# Edits to an antibody Fv directed at an NADPH-dependent FMN reductase-like protein

The target was an NADPH-dependent FMN reductase-like domain-containing protein from Actinomycetes, possibly a single domain of it.

Target sequence: MLMLVGSLRAGSWTRELVDTVPGLLPAGVEATAYDGLGDLPHYDQDLDGDAAPASVLAFREALRSADALVVATPEYNGSIPGVLKNAIDWASRPRGAAPIDGLPAAVLSVSPSPRGAQWAREDLVKVLRVAGAQPLEDALGVATVHEAVVDGAITDADVEAALRLLVGRLVAAGRERQAA

Starting Fv, with heavy (HC) and light (LC) chains each numbered sequentially: VH: EVKLHQSGAELVNPGASVKISCKAPGYLDLFRFTEWVKQRPGHGLEWIGEILPIRGIANYNEKFKDKATFTADTSSNTAYMQLSSLTSDDSAVYYCAKIVFRYWGQGTTVTVSS VL: DIELTQSPSSMYASLGERVTITCKASQDIFGRLNWFQQKPGKSPKTLIYHADMLKDGVPSRFSGSGSGQDYSLIISSLEFEDMGIYYCLQLGYDHNTFGGGTKLELK

Predicted structure:
């Protein structure tokens, strides 16, 4: 399981929430956060070929090795952060053989607001589907996230239960894909 | 097809109150707004407002702010709308919806007797 | 508040005809618009979300388009089962608005 975090800031609520995911997984399931999103160059079709940057090749290889994705986002300007969109642009290529093709994805969004980054969550589901991933219908929005995650720990039992359920469904989807 | 289950039809007297329920099937539905919609016979759809069950946070259409009150019970995964001081103008079908209006309840008919 | 104006309010169309229903917002709604079909005595059924995303299970003859203030629902070739009333809905931060509806009847 590969995890993409749409915030580069250490200590962001998005990062803190995603850091709880490994502890929610069944035995024998590994989760790895991809730390190199900030190292990806801006998508440039002229760079996308045999001479693709090493950071892009490493990212694509991480995706090819994954059975499933967790994609977490805050909401910037009513949508997903540029760094996350850029990563998905690289992941969606080459057409017909993209490393993101067919990957099940659990989408979660966080916000201090009551909407829980609803518009970013909806946009992310759309972007992942168009890119060729298989986002789960069950996306999670964590509203008023400052009340749910404190000092890197989930303090809201309902949020923990929801996240556990979401990642459990993702693990099942990843296993179903492997069996096919 | 219908994932949301609403309470049954109500026949009520003018001036009374009625409470309509909308039960969602999944735990993750608590983290999604429940939308409430009114439709009078022969009329279009009107948005009443919404509640986020897990937080109890509600937004009301100003037109309905004195008519409708939203609550939720997280243990039963059920949202409620109470309509107060009923008049004949409140006779309608009331729908709940979730996941940005992609899923709808079956509707609850409220008839306010003369 | 954002107002939505649907056009036409009613129409007749023949089987196999291309049908276009429009929805105009009083301000930019950034593609945050859904389309619904409602048959007599039934709940609304979602056809299109996010302006142009076809909901799973909806026939491919339905499509949505538009941006800014101007949006359209298109039925490429009308079928029997497409009769009913069509609504648009704009999705705001804390306020949502339905259009007035378009009644579609077989000619």
């Amino acid at each position: 399981m590969l995890m993409l975090v749409g915030s580069l800031r250490a200590g962001s609520w998005t990062r803190e929430l995603v850091d709880t995911v490994p502890g929610l997984l069944p035995a024998g399931v590994e989760a790895t956060a991809y730390d190199g999103l900030g190292d990806l160059p801006h998508y440039d079709q002229d760079l996308d070929g045999d001479a693709a940057p090493a950071s892009v090749l490493a990212f694509r290889e991480a995706l090819r090795s994954a059975d499933a994705l967790v994609v977490a986002t805050p909401e910037y300007n009513g949508s997903i952060p540029g760094v996350l969109k850029n990563a998905i642009d690289w992941a969606s290529r080459p057409r017909g053989a993209a490393p993101i093709d067919g990957l099940p994805a659990a989408v979660l969004s966080v916000s201090p607001s009551p909407r829980g980054a609803q518009w970013a969550r909806e946009d992310l589901v759309k972007v992942l589907r168009v890119a060729g991933a298989q986002p789960l219908e069950d996306a999670l929005g964590v509203a008023t996230v400052h009340e749910a995650v404190v000092d890197g720990a989930i303090t809201d039992a309902d949020v923990e239960a929801a996240l556990r359920l979401l990642v459990g469904r993702l693990v099942a989807a990843g296993r179903e894909r492997q069996a096919a | 097809e219908v994932k949301l289950h609403q309470s049954g039809a109500e026949l009520v007297n003018p001036g009374a109150s009625v409470k309509i329920s909308c039960k969602a099937p999944g735990y993750l539905d608590l983290f999604r707004f429940t939308e409430w919609v009114k439709q009078r016979p022969g009329h279009g759809l009107e948005w009443i407002g919404e509640i986020l069950p897990i937080r109890g946070i509600a937004n009301y259409n100003e037109k309905f702010k004195d008519k409708a009150t939203f609550t939720a019970d997280t243990s039963s995964n059920t949202a409620y709308m109470q309509l107060s001081s009923l008049t004949s103008d409140d006779s309608a079908v009331y729908y709940c919806a979730k996941i940005v209006f992609r899923y709808w309840g079956q509707g609850t008919t409220v008839t306010v007797s003369s | 508040d954002i107002e939505l104006t649907q056009s036409p309010s009613s129409m007749y169309a023949s089987l196999g005809e291309r049908v276009t229903i429009t929805c105009k917002a009083s301000q930019d709604i950034f593609g945050r618009l859904n389309w619904f079909q409602q048959k007599p005595g039934k709940s609304p059924k979602t056809l299109i979300y996010h302006a142009d995303m076809l909901k799973d299970g909806v026939p491919s003859r339905f499509s949505g388009s538009g941006s800014g203030q101007d949006y359209s629902l298109i039925i490429s070739s009308l079928e029997f089962e497409d009769m009913g009333i069509y609504y648009c809905l704009q999705l705001g931060y804390d306020h949502n608005t339905f259009g007035g509806g378009t009644k579609l009847e077989l000619k």

All structures and effects described here were computed, and none was measured by experiment.

## Round 1: HC phenylalanine 33 to tyrosine

This edit made little difference to predicted binding and was not kept. In CDR-H1, HC Phe33 had packed against target loop residues Pro114 and Arg115. Tyrosine still lay against Arg115 but traded the proline packing for a hydrogen bond to its backbone, apparently an even exchange.

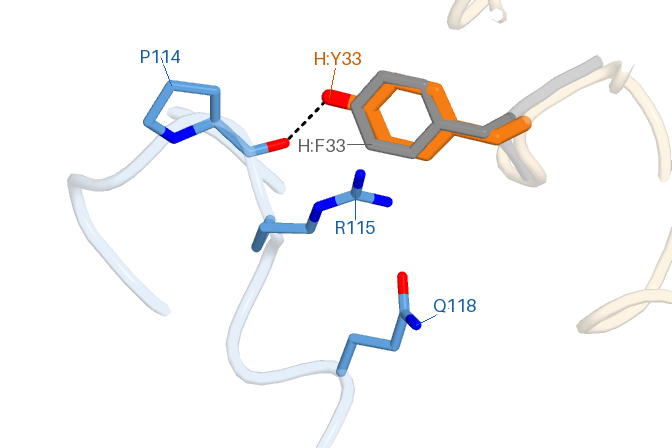
HC phenylalanine 33 to tyrosine beside target Pro114, Arg115 and Gln118, with the old side chain gray, the new one orange and the target blue. Dashes in these pictures mark polar contacts in a single prediction; the description keeps to bonds found in a majority of the models.

## Round 2: HC phenylalanine 31 to isoleucine

In terms of predicted binding, this variant was severely impaired, and it could not be placed reliably on the target. The CDR-H1 phenylalanine had rested between target strand residue Leu140 and helix residues Asp158, Val159 and Ala162. The shorter, branched isoleucine probably could not fill this largely nonpolar site.

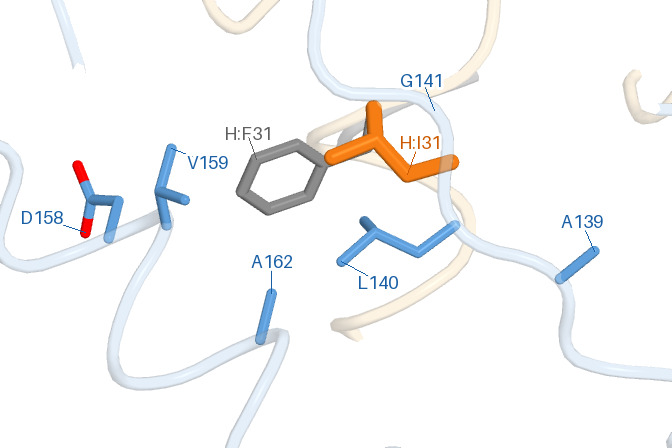
HC phenylalanine 31 to isoleucine, overlaid on the earlier pose near target Leu140, Asp158, Val159 and Ala162.

## Round 3: HC phenylalanine 33 to tryptophan

In the modelled complex, this variant bound far less favorably than the best design so far, with no dependable pose. Since tyrosine had been tolerated, the space beside target Pro114 and Arg115 may have suited a single ring but not the bulkier indole.

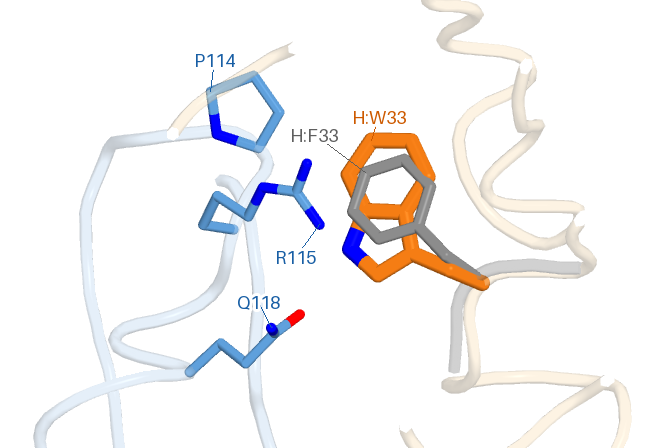
HC phenylalanine 33 to tryptophan, overlaid on the earlier pose near target Pro114, Arg115 and Gln118.

## Round 4: HC arginine 55 to tyrosine, HC valine 100 to asparagine, LC aspartate 94 to glutamate

Together these edits sent predicted binding sharply downward and left the pose uncertain. HC Arg55, in CDR-H2, had formed a salt bridge with target Asp156 and hydrogen bonds to Thr144 and the Ala143 backbone. HC Val100, in CDR-H3, had packed against target Gln118 and Glu122, while LC Asp94 only grazed target Arg115. Losing the arginine's charge or the valine's nonpolar surface could have been costly, but the effects were not separated.

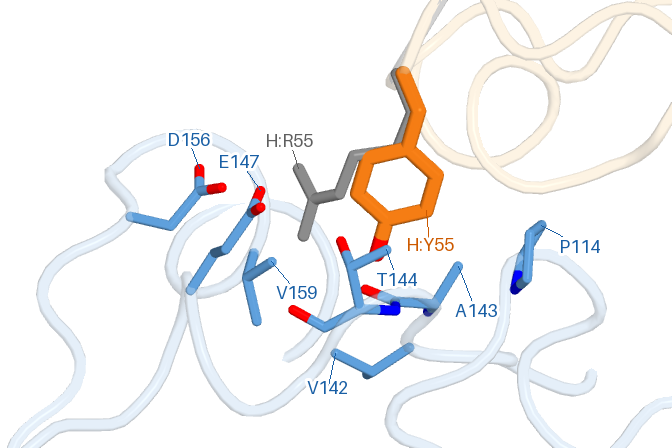
HC arginine 55 to tyrosine, overlaid on the earlier pose near target Ala143, Thr144 and Asp156.

## Round 5: HC phenylalanine 33 to proline

Predicted binding was greatly diminished by this edit, and no trustworthy pose emerged. Proline removed the aromatic face that had met target Pro114 and Arg115, and may also have distorted the binder's backbone. Of the residues tried here, only phenylalanine and tyrosine appeared to fit.

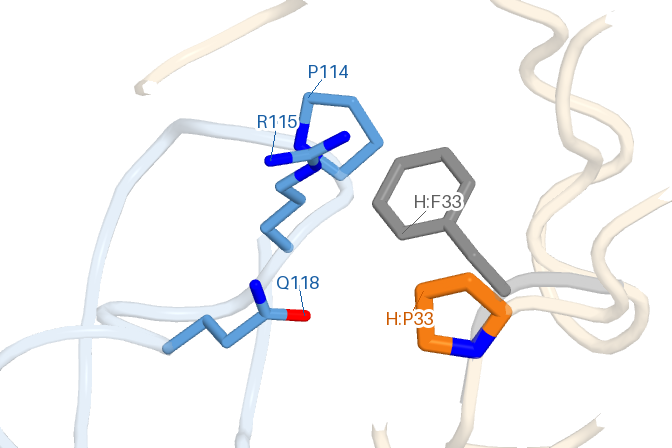
HC phenylalanine 33 to proline near target Pro114, Arg115 and Gln118.

## Round 6: LC tyrosine 49 to aspartate

This edit looked like a step backward for predicted binding. The framework tyrosine had hydrogen-bonded to target Arg129, whereas aspartate, though complementary in charge, made no lasting contact and was perhaps too short. The LC Asp56 salt bridge to Arg129 and the LC His50 hydrogen bond to target Asp123 also disappeared.

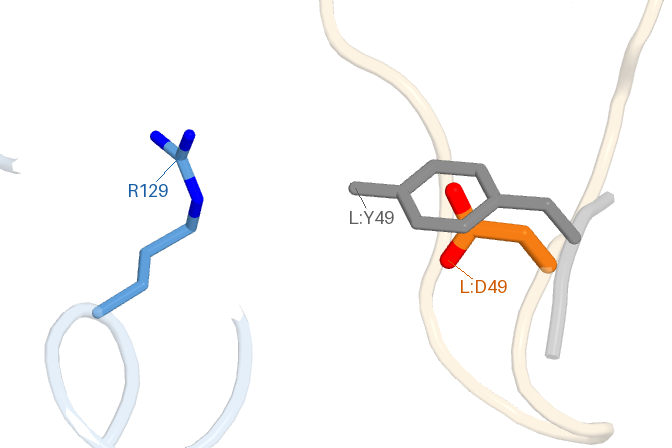
LC tyrosine 49 to aspartate near target Arg129.

## Round 7: HC glutamate 50 to tryptophan, isoleucine 54 to aspartate, arginine 55 to threonine

Predicted binding was badly impaired in this CDR-H2 variant, whose placement was unresolved. The edits removed the charges pairing HC Glu50 with target Arg115 and HC Arg55 with target Asp156. They also put an acid where HC Ile54 had packed against target Asp158, inviting repulsion. Any of these could have contributed.

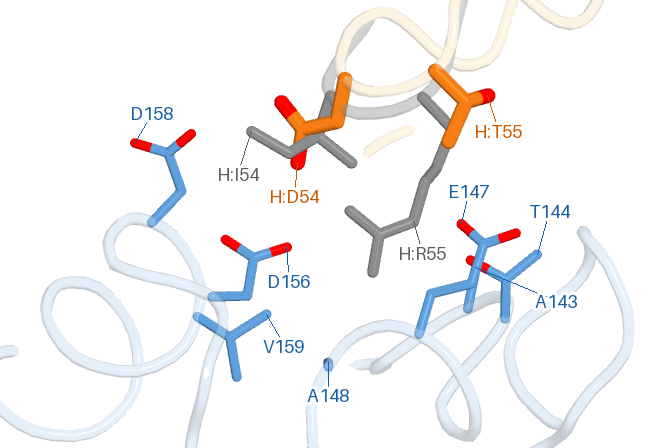
HC arginine 55 to threonine and isoleucine 54 to aspartate, overlaid on the earlier pose near target Thr144, Asp156 and Asp158.

## Round 8: HC phenylalanine 31 to glycine, HC tyrosine 103 to aspartate, LC aspartate 56 to glutamine

This variant was modelled as binding much less favorably than the best design so far and had no reliable pose. Glycine stripped away the ring that had covered target Leu140 and Val159, a plausible cause given round 2. However, HC Tyr103, which had brushed target Glu137, also became acidic, and LC Asp56 lost the charge that paired it with target Arg129.

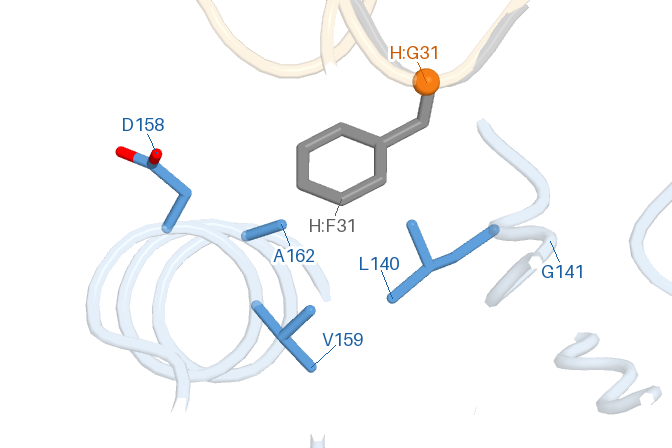
HC phenylalanine 31 to glycine, overlaid on the earlier pose near target Leu140, Val159 and Ala162.

## Round 9: HC arginine 32 to tyrosine

Predicted binding moved upward, and this variant became the best design so far. The CDR-H1 tyrosine kept a hydrogen bond to the target Ala139 backbone but gave up the arginine's salt bridge with target Asp138. The LC Asp56 salt bridge and a hydrogen bond from LC Tyr93 to target Ser113 were lost as well. The contacts therefore did not explain the gain.

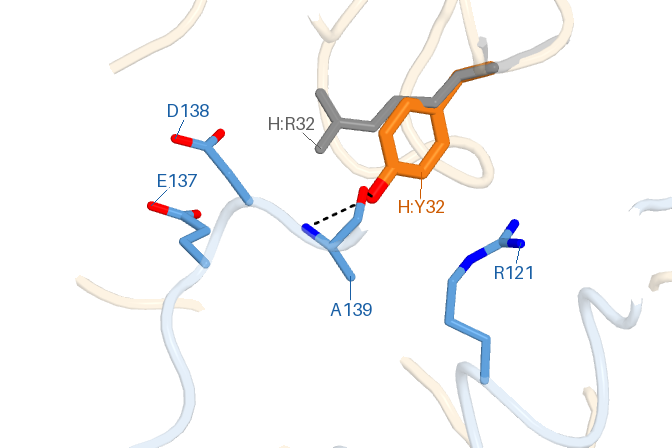
HC arginine 32 to tyrosine near target Arg121, Glu137, Asp138 and Ala139.

## Round 10: HC tyrosine 27 to methionine, glutamate 50 to aspartate, arginine 55 to phenylalanine

These edits greatly diminished predicted binding and left the Fv's position in doubt. HC Tyr27 had hydrogen-bonded to target Asp158 and packed along its helix at Ala161 and Ala162. Methionine lacked its ring and hydroxyl, aspartate shortened the reach toward target Arg115, and phenylalanine could not pair with target Asp156. No single cause could be assigned.

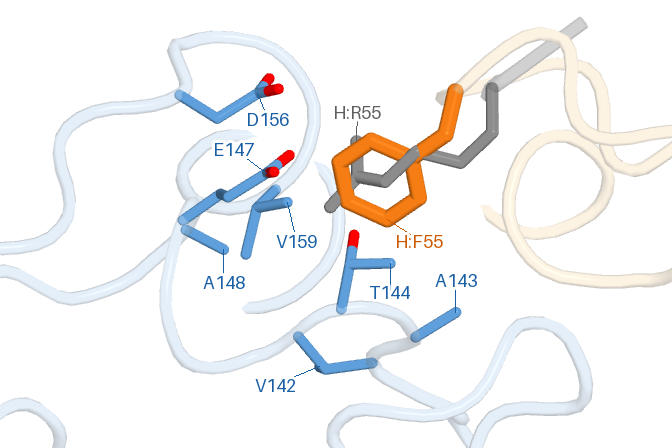
HC arginine 55 to phenylalanine near target Ala143, Thr144 and Asp156.

## Round 11: HC isoleucine 57 to lysine

This edit looked like a large setback for predicted binding, with no convincing pose. The CDR-H2 isoleucine had packed on target Pro114. A flexible, charged lysine was probably a poor partner for that nonpolar ring, especially with target Arg115 next in the chain.

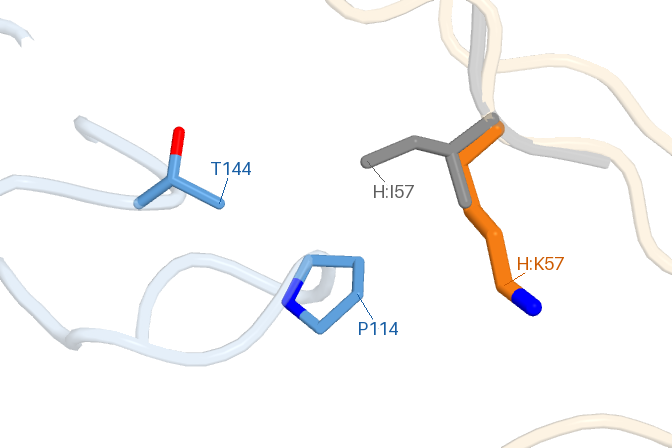
HC isoleucine 57 to lysine near target Pro114 and Thr144.

## Round 12: HC leucine 52 to valine

Predicted binding was strongly impaired. The CDR-H2 leucine had only skimmed target Pro114 and Ala143, and valine made no persistent contact. LC Tyr93 stopped packing on target Arg115, while LC Phe30 and LC Arg32 gained contacts around target Trp119 and Asp123. These shifts did not account for so large a loss, although the leucine may have supported its own loop.

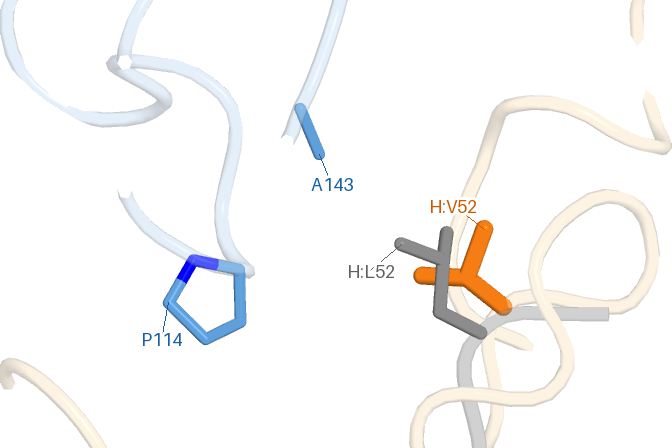
HC leucine 52 to valine near target Pro114 and Ala143.

## Round 13: LC leucine 91 to serine

In the modelled complex, this variant bound more favorably than the best design so far and replaced it. The CDR-L3 leucine had scarcely reached target Trp119, whereas serine hydrogen-bonded to it through the binder's backbone. LC Arg32 gained a hydrogen bond to the Trp119 backbone and salt bridges with target Glu122 and Asp123. Meanwhile, HC Arg102 released Glu122 and LC Tyr93 left target Arg115.

The smaller side chain may have let the light chain settle against this helix. Similar LC Arg32 contacts had appeared in round 12, however, so they did not guarantee improvement.

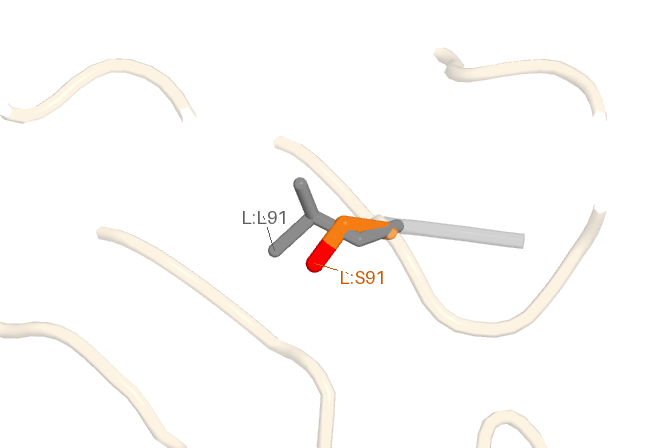
LC leucine 91 to serine, with no target residue close enough to be drawn.

## Round 14: HC leucine 28 to aspartate

The direction of predicted binding was downward. The CDR-H1 leucine had packed on target Asp138, Ala162 and Leu165. Aspartate retained only Ala162 and added a salt bridge with target Arg169. HC Leu30, Tyr32 and Leu52 gained contacts, but HC Tyr27 and Arg55 lost hydrogen bonds to the target backbone. The new ion pair apparently did not repay the lost packing.

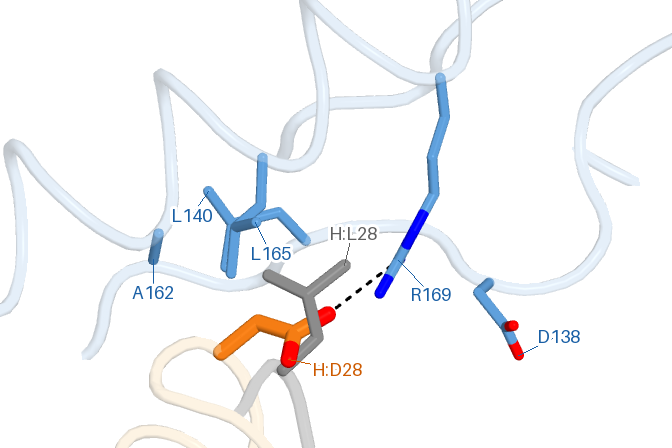
HC leucine 28 to aspartate near target Asp138, Ala162, Leu165 and Arg169.

## Round 15: HC aspartate 29 to tryptophan, isoleucine 99 to lysine, phenylalanine 101 to tyrosine

Predicted binding was enhanced by these edits, and all were carried forward. HC Asp29 had placed a like charge beside target Asp138, which tryptophan touched only lightly. In CDR-H3, HC Ile99 had made no stable contact, whereas lysine formed a salt bridge with Asp138 and a hydrogen bond to the target Glu137 backbone. HC residue 101 engaged the target in neither form. HC Leu28 and Arg55 gained packing on target Leu166 and Ala143, respectively. Better charge matching was a plausible explanation, though no edit was tested alone.

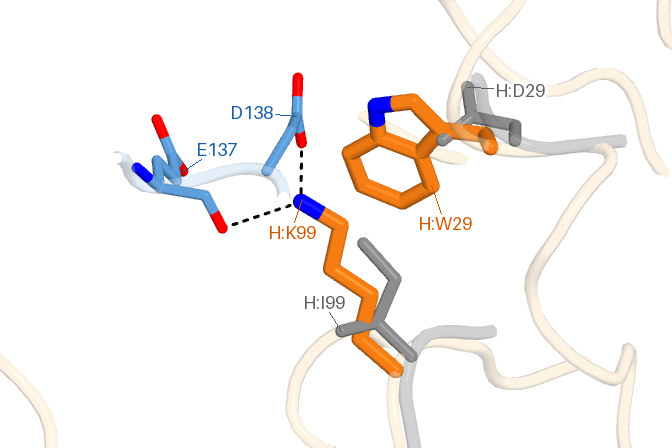
HC isoleucine 99 to lysine and aspartate 29 to tryptophan near target Glu137 and Asp138.

## Round 16: LC aspartate 56 to glutamate

This edit looked essentially neutral for predicted binding and was not kept. The CDR-L2 aspartate had by then regained its salt bridge with target Arg129, which glutamate did not sustain. That ion pair therefore seemed to contribute little.

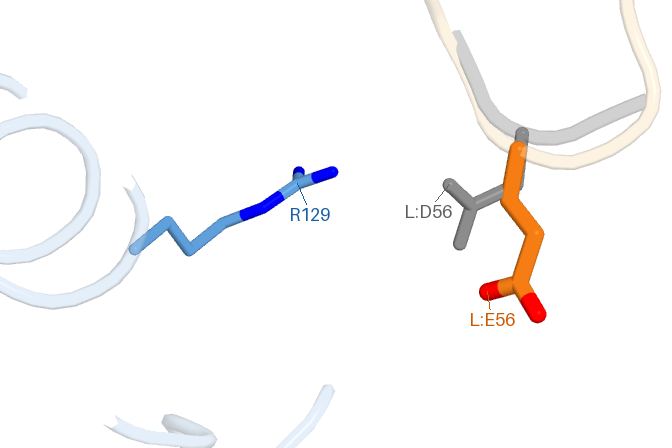
LC aspartate 56 to glutamate near target Arg129.

## The final design and the target's preferences

The best design overall came from round 15 and carried HC Trp29, Tyr32, Lys99 and Tyr101 with LC Ser91. It had a confidently modelled interface and was predicted to bind far better than the starting Fv.

Final sequence: VH: EVKLHQSGAELVNPGASVKISCKAPGYLWLFYFTEWVKQRPGHGLEWIGEILPIRGIANYNEKFKDKATFTADTSSNTAYMQLSSLTSDDSAVYYCAKKVYRYWGQGTTVTVSS VL: DIELTQSPSSMYASLGERVTITCKASQDIFGRLNWFQQKPGKSPKTLIYHADMLKDGVPSRFSGSGSGQDYSLIISSLEFEDMGIYYCLQSGYDHNTFGGGTKLELK

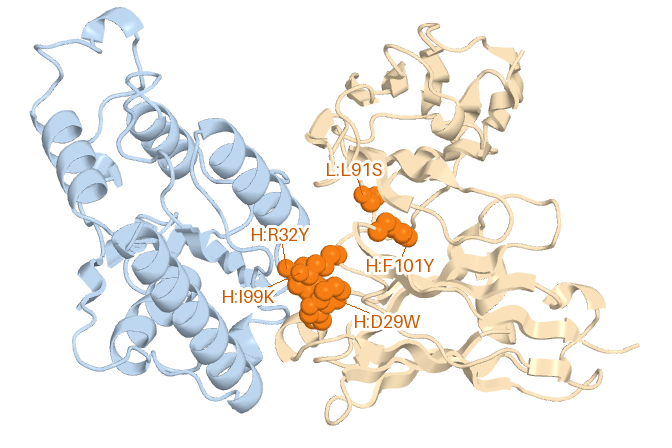
The whole final complex, with the target pale blue, the binder pale orange and side chains differing from the start as orange spheres.

The predictions favored nonpolar cover for the target surface around Leu140, Val159 and Ala162, supplied by HC Phe31 and Leu28, with HC Tyr27 hydrogen-bonding alongside. At the target's Pro114–Arg115 loop, they favored phenylalanine or tyrosine at HC 33 and isoleucine at HC 57, with leucine retained at HC 52. Tyrosine was preferred at HC 32 and LC 49, and serine over leucine at LC 91.

The best model also matched charges, placing HC Lys99 at target Asp138, HC Arg55 at target Asp156, LC Arg32 at target Glu122 and Asp123, and HC Glu50 at target Arg115. None of these pairs was tested by editing its binder residue alone.

The predictions argued against shrinking HC 31, putting tryptophan or proline at HC 33, introducing charge at HC 28, HC 57 or LC 49, and probably leaving an acid beside target Asp138. Well-fitted packing generally appeared to matter more than an additional salt bridge.